The target was integration host factor.

Target sequence: MADKSLNKTELVAKIAASTGQSQATVDGVLGGFFDALAESVGNDVKVSIPGWLAVERTHRAARTGRNPQTGATIEIAAGYSVKVSAGSKLKAAAK

Starting minibinder sequence: SKEEREKHERIFDKYEDKIIVELGKAGVPNKEMGELLGLFQDFILSDFSEEGKKEFLSLAQEIIKKYGLDESLYNFFASIVEKAKADQ

Co-folded model of the target and the binder:
């Protein structure tokens, strides 16, 4: 049931129509939103919009595994991931 | 949270050796095994995100192509992703 999608352009048009703003204005604001998310995540700052979503960077420490066939050590480097979580209003909308 | 970290570590530990065994059978170098395992951990730490899944499976497919491996290995890795997501 998830065959339908909205791409960025379609989302911009939808927001513009519902808010009465131009698509150019909506696109500009949305770009600023993505830039702020990226900067915040890169600086370990969680972005939390209660009810809707949170975005944060998560850290994994370096670790090792062992190849049981050869006995050789496998290095798994430390790294970062991004976690996006749904808030309660968004979860409710999905029911 | 501590509870979330323990769950993520438990899930990674459950599937780590399965991934290593299949890559080892295929002769994949340890460096690339580590890279794929890193992406699997990233998938888990992103709370099983679709982007994390995509990155993991993309590298898995790249490895399969590079070493001329059996295409059925892609389905194996895809099933690992789905099983790990179901374990959360």
């Amino acid at each position: 049931m998830a065959d339908k999608s909205l791409n960025k352009t379609e989302l911009v048009a939808k927001i513009a129509a519902s808010t009465g703003q131009s698509q150019a204005t909506v696109d500009g604001v949305l770009g600023g939103f993505f830039d702020a998310l990226a900067e915040s995540v890169g600086n370990d700052v969680k972005v939390s919009i209660p009810g809707w979503l949170a975005v944060e960077r998560t850290h994994r420490a370096a670790r090792t595994g062992r190849n049981p066939q050869t006995g050789a050590t496998i290095e798994i480097a430390a790294g970062y991931s991004v976690k996006v979580s749904a808030g309660s209003k968004l979860k409710a909308a999905a029911k | 949270s501590k509870e979330e970290r323990e769950k993520h570590e438990r899930i990674f530990d459950k599937y780590e050796d399965k991934i290593i065994v299949e890559l080892g059978k295929a002769g994949v170098p340890n460096k690339e095994m580590g890279e794929l395992l890193g992406l699997f951990q990233d998938f888990i730490l992103s709370d099983f995100s679709e982007e994390g899944k995509k990155e993991f499976l993309s590298l898995a497919q790249e490895i399969i192509k590079k070493y001329g491996l059996d295409e059925s290995l892609y389905n194996f890795f895809a099933s690992i992703v789905e099983k790990a997501k179901a374990d959360q």

All structures and effects described here were predicted by computation, and none was measured in an experiment.

## Positions 4 and 41

Phenylalanine in place of Glu4 in the binder's first helix, with tyrosine in place of Gln41 in its second, left predicted binding about the same. Both mutations added aromatic surface, but neither this variant nor the starting design could be placed reliably on the target. The starting design remained the reference, the best design so far and the basis for the next variant.

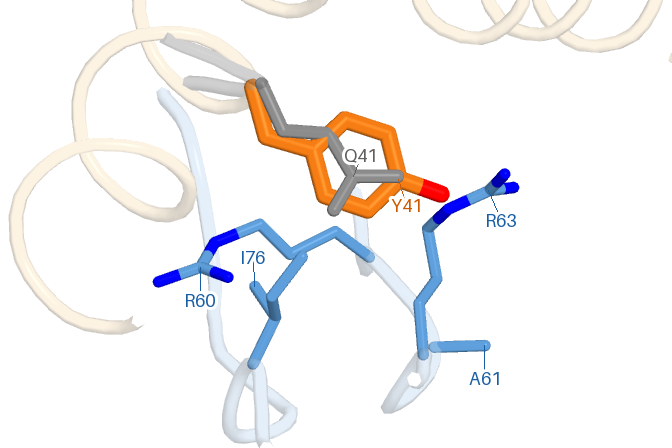
Tyrosine (new, orange) in place of Gln41 (old, gray), with target Arg60, Arg63 and Ile76 (blue). Each close-up shows one of several predicted models, with close polar atoms joined by dashes; the text goes by what most predictions agree on, which may be fewer bonds.

## Position 45

Methionine in place of Leu45, in helix 2, was expected to leave affinity essentially unchanged and was not kept. A branched hydrophobic side chain became a more flexible one, and the binding mode stayed unresolved.

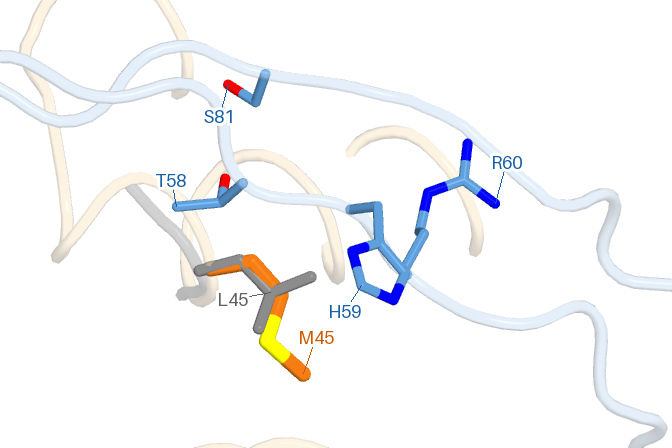
Methionine in place of Leu45, with target Thr58, His59, Arg60 and Ser81.

## Positions 9 and 16

Serine in place of Glu9 and lysine in place of Glu16 together made no appreciable difference to predicted binding. Making helix 1 less acidic did not yield a well-defined complex, and both glutamates were retained.

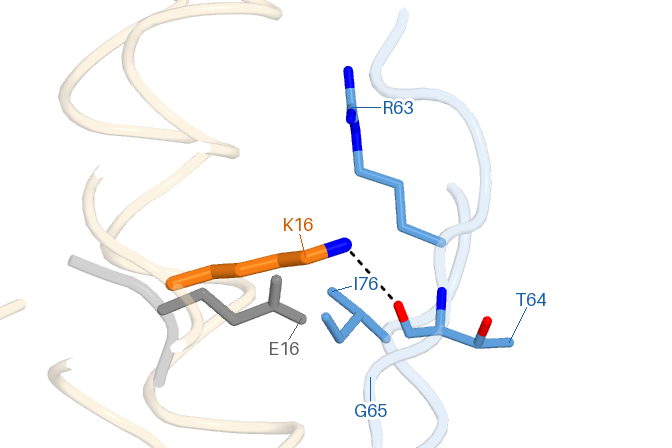
Lysine in place of Glu16, with target Arg63, Thr64, Gly65 and Ile76.

## Positions 20 and 41

Glutamine in place of Ile20, combined with valine in place of Gln41, was predicted to weaken binding, so the reference stood. Helix 1 lost a hydrophobic side chain while helix 2 gained one. This variant alone could not separate the two effects.

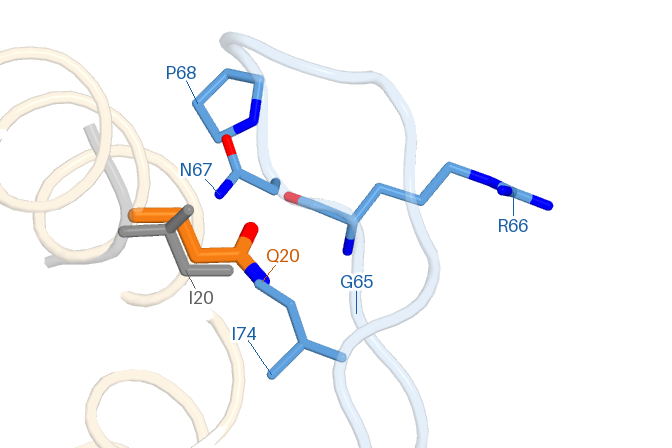
Glutamine in place of Ile20, with target Arg66, Asn67, Pro68 and Ile74.

## Position 42

Isoleucine in place of Asp42 was expected to reduce affinity and was set aside. The loss of a negative charge from helix 2 may have been responsible, although no dependable contacts were available to confirm this.

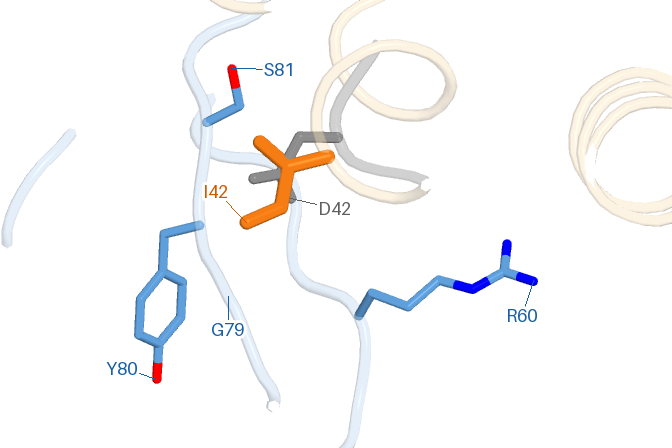
Isoleucine in place of Asp42, with target Arg60, Tyr80 and Ser81.

## Positions 9 and 42

With lysine in place of Glu9 and proline in place of Asp42, predicted binding weakened, and neither mutation was kept. Proline removed the same carboxylate as isoleucine had and, lacking a backbone amide hydrogen, could also have disturbed the helix. A contribution from the charge reversal at position 9 could not be excluded.

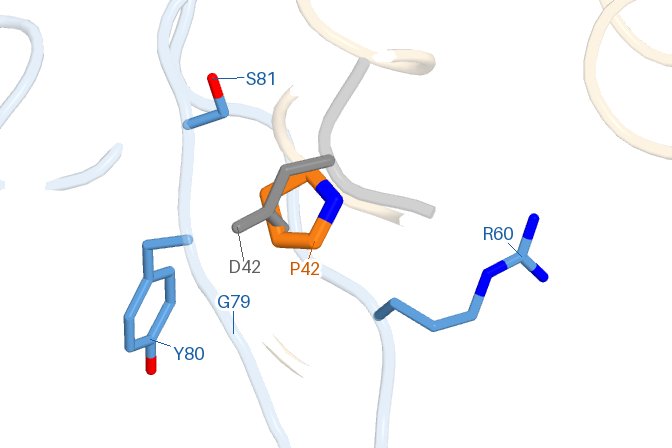
Proline in place of Asp42, with target Arg60, Tyr80 and Ser81.

## Position 20

Glutamine in place of Ile20, this time alone, was expected to reduce affinity and was discarded. This mutation was therefore unfavorable even without valine at position 41. The geometry remained uncertain, but the result suggested that a polar amide was a poor substitute for the aliphatic isoleucine.

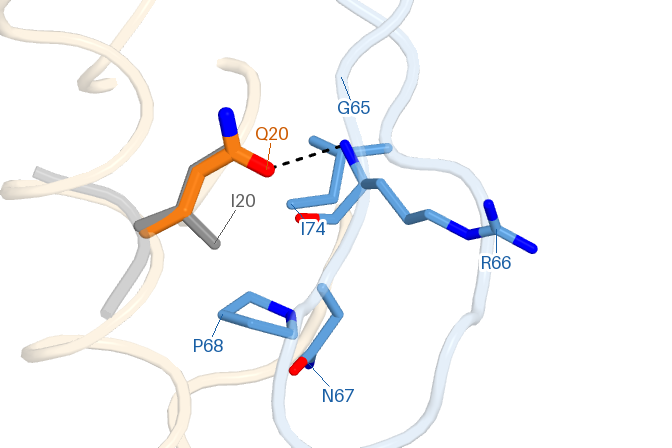
Glutamine in place of Ile20, with target Gly65 through Pro68 and Ile74.

## Position 21

Leucine in place of Val21, in helix 1, was about neutral for predicted affinity. The slightly longer aliphatic side chain did not settle the binder's orientation, and valine stayed.

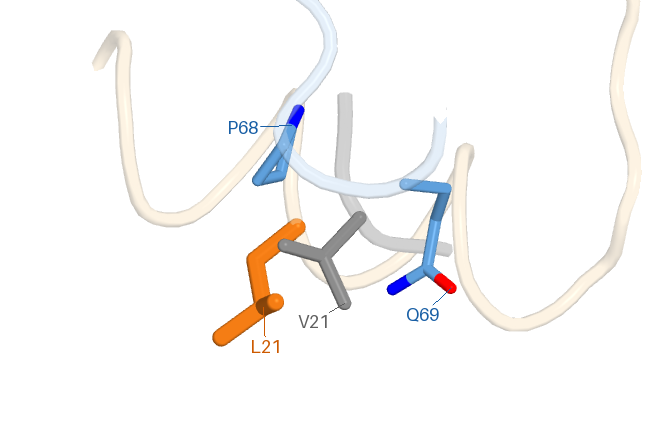
Leucine in place of Val21, with target Pro68 and Gln69.

## Tyrosine at position 34

Tyrosine in place of Gly34, in helix 2, was predicted to weaken binding and was not adopted. There may have been too little room for a ring, though neither modelled complex was reliable enough to show this.

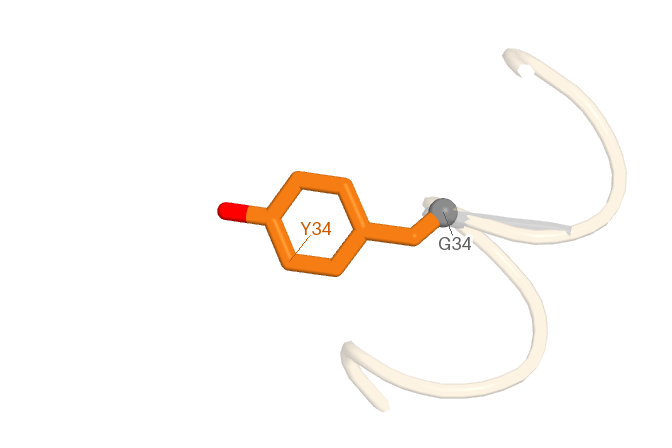
Tyrosine in place of Gly34, with the old binder superimposed on the new pose and no target residue near enough to draw.

## Asparagine at position 34

Asparagine in place of Gly34 lowered the expected affinity, leaving the reference unchanged. Since both a small amide and a large ring were disfavored, the position seemed to benefit from glycine's lack of a side chain.

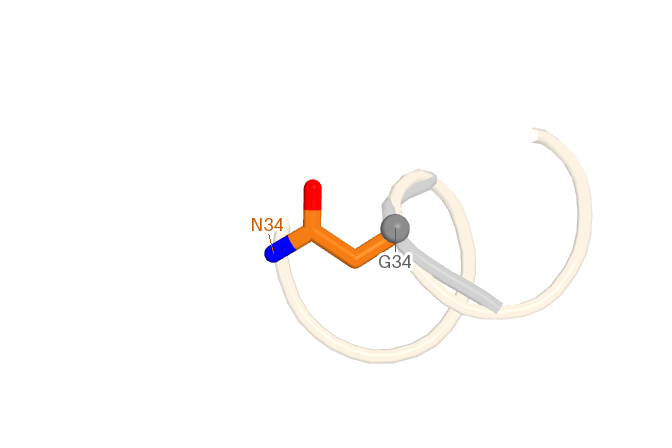
Asparagine in place of Gly34, with the old binder overlaid on the new pose and no target residue within drawing range.

## Position 30

Threonine in place of Asn30, early in helix 2, was predicted to strengthen binding. A well-defined complex emerged for the first time, with Thr30 resting against target Ile74. Threonine's methyl group plausibly suited this hydrophobic neighbor better than asparagine's amide had. The variant became the reference.

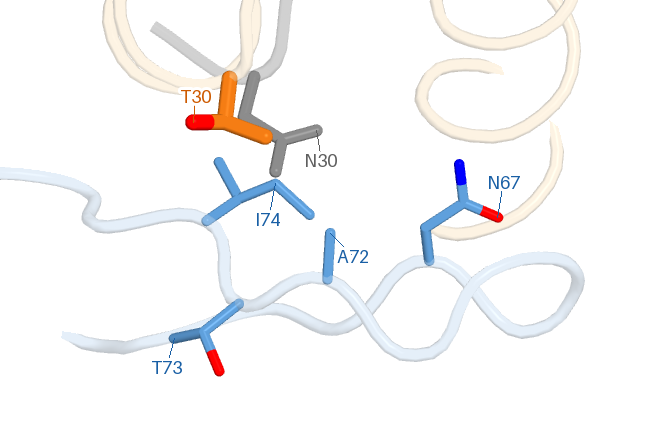
Threonine in place of Asn30, with target Asn67, Ala72, Thr73 and Ile74.

## Positions 20 and 30

Tyrosine in place of Ile20, together with valine in place of Thr30, was expected to reduce affinity sharply. In the reference, Ile20 lay against target Arg66, Asn67 and Ile74, with Thr30 also touching Ile74. The variant had no dependable binding mode and was dropped. The ring may have crowded this shared patch, or threonine's hydroxyl may have mattered, but neither mutation was tried alone.

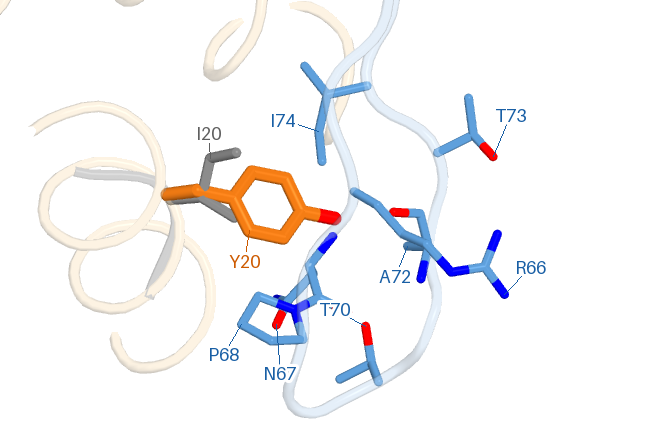
Tyrosine in place of Ile20, superimposed on the earlier design's pose, with target Arg66, Asn67, Pro68 and Ile74.

## Glutamine at position 42

For glutamine in place of Asp42, the prediction was weaker binding. Asp42 had contacted target Ser81 and formed a salt bridge with target Arg60, whereas the glutamine variant could not be positioned with confidence. Every replacement tried here had removed the negative charge and fared worse, which pointed to a role for the ion pair. Aspartate was retained.

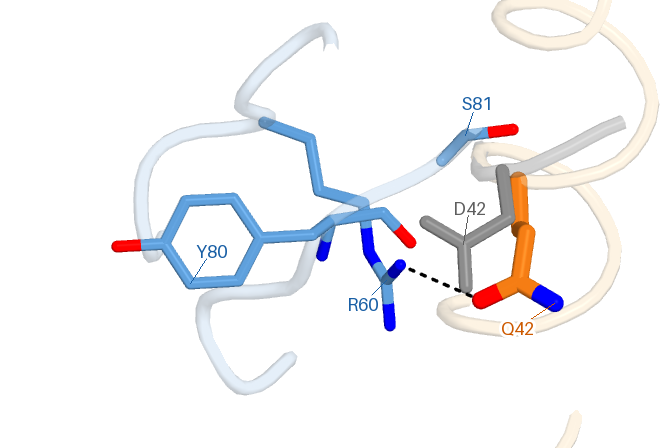
Glutamine in place of Asp42, with target Arg60, Tyr80 and Ser81.

## Positions 17 and 33

Serine in place of Asp17 in helix 1 and glutamine in place of Met33 in helix 2 were together expected to enhance affinity. Each kept its predecessor's target partner, Pro68 for position 17 and Ile74 for position 33, while binder Glu16 lost a salt bridge to target Arg63. These contacts did not explain the gain, and neither mutation could be credited alone. Both joined Thr30 in the new reference.

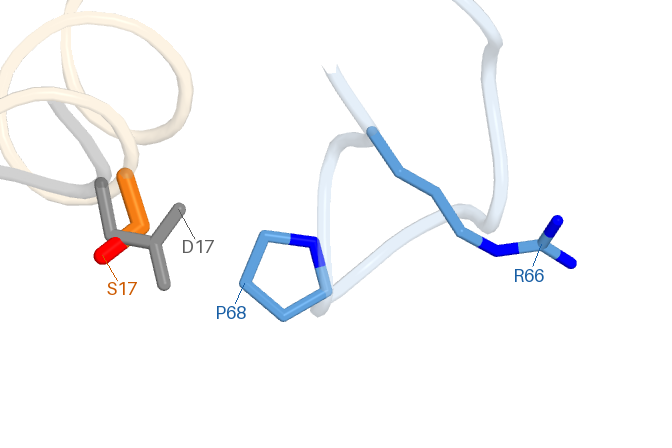
Serine in place of Asp17, with target Arg66 and Pro68.

## Positions 21 and 45

Tyrosines in place of Val21 and Leu45 were predicted to weaken binding. Val21 had touched target Pro68 and Gln69, but its replacement reached only Gln69. Leu45 had leaned on target Arg60, whereas Tyr45 merely grazed target Thr58 and Lys83.

Elsewhere in the binder, Asp42 lost contact with target Ser81, Glu16 regained its salt bridge to target Arg63, and Gln41 gained a hydrogen bond to target Arg60. The added polar interactions apparently did not make up for the lost packing, and the reference was kept.

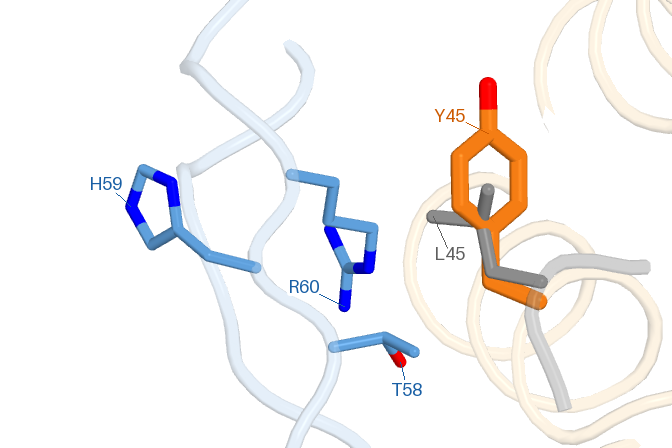
Tyrosine in place of Leu45, with target Thr58, His59 and Arg60.

## Position 46

Threonine in place of Ser46, at the end of helix 2, was expected to enhance affinity greatly. Serine had only brushed target Ser81, Val82 and Lys83, while threonine packed against Lys83. The added methyl group may have met the hydrocarbon part of the lysine side chain, improving the fit without sacrificing the hydroxyl. This variant became the reference.

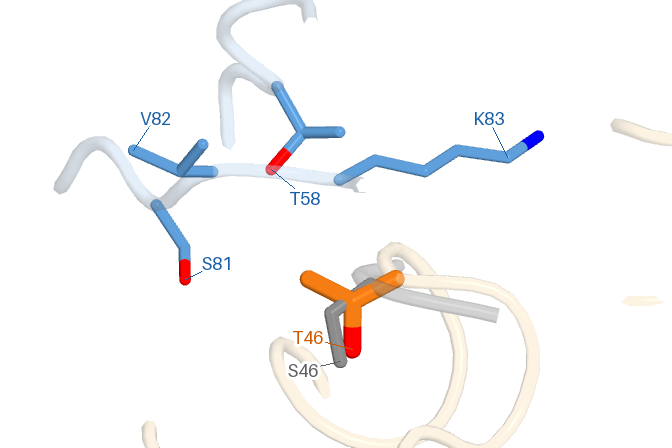
Threonine in place of Ser46, with target Thr58, Ser81, Val82 and Lys83.

## Positions 21 and 34

Glutamine in place of Val21 and histidine in place of Gly34 brought a large drop in predicted affinity and were not carried forward. Val21 had sat against target Pro68 and Gln69, and Gly34 had skimmed the target strand from Ile74 to Ile76. After the mutations, the binder's placement became uncertain. Crowding by histidine would agree with the earlier results at position 34, although a polar side chain at position 21 may also have contributed.

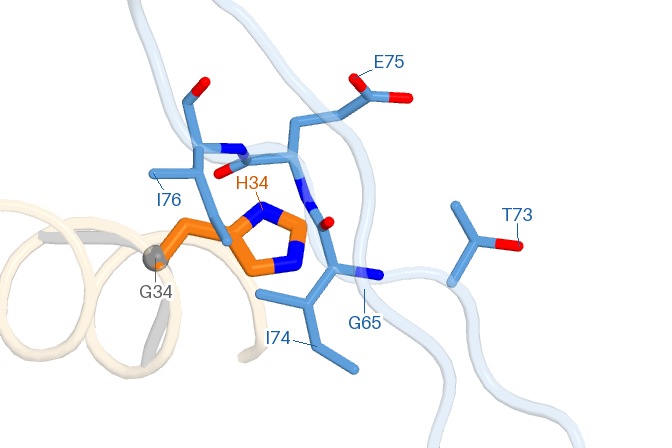
Histidine in place of Gly34, superimposed on the earlier design's pose, with target Ile74, Glu75 and Ile76.

## What the predictions favored

The best design carried threonine in place of Asn30, serine in place of Asp17, glutamine in place of Met33 and threonine in place of Ser46. It was predicted to bind far more strongly than the starting design, through a confidently modelled interface.

Final sequence: SKEEREKHERIFDKYESKIIVELGKAGVPTKEQGELLGLFQDFILTDFSEEGKKEFLSLAQEIIKKYGLDESLYNFFASIVEKAKADQ

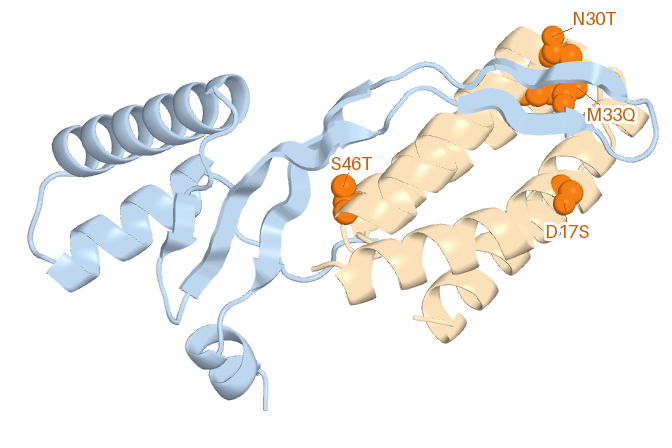
The whole final complex, with the target pale blue, the binder pale orange and the side chains that differ from the start as orange spheres.

The predictions favored two helices laid against the target's strands and the loop bearing Pro68 and Gln69. Target Ile74 gathered binder Ile20, Thr30 and Gln33, while binder Leu37 covered target Ile76, and binder Ser17 and Val21 met the loop. Compact side chains suited much of this region: isoleucine at position 20, valine or leucine at 21, and threonine at 30.

The target's basic residues were engaged through both charge and packing. Target Arg60 received a salt bridge from Asp42, a backbone hydrogen bond from Gly38, and packing from Gln41 and Leu45. Target Lys83 paired with binder Glu4 and lay against Thr46 and Asp47, and target Arg63 paired with binder Asp13 and lay against Phe12. Among these positions, the variants best supported a carboxylate at 42 and threonine at 46.

The predictions disfavored removing the charge at position 42, putting a polar amide at 20, or adding a side chain at Gly34. Tyrosines at positions 20, 21 and 45 also appeared best avoided, although each was tried only alongside another mutation.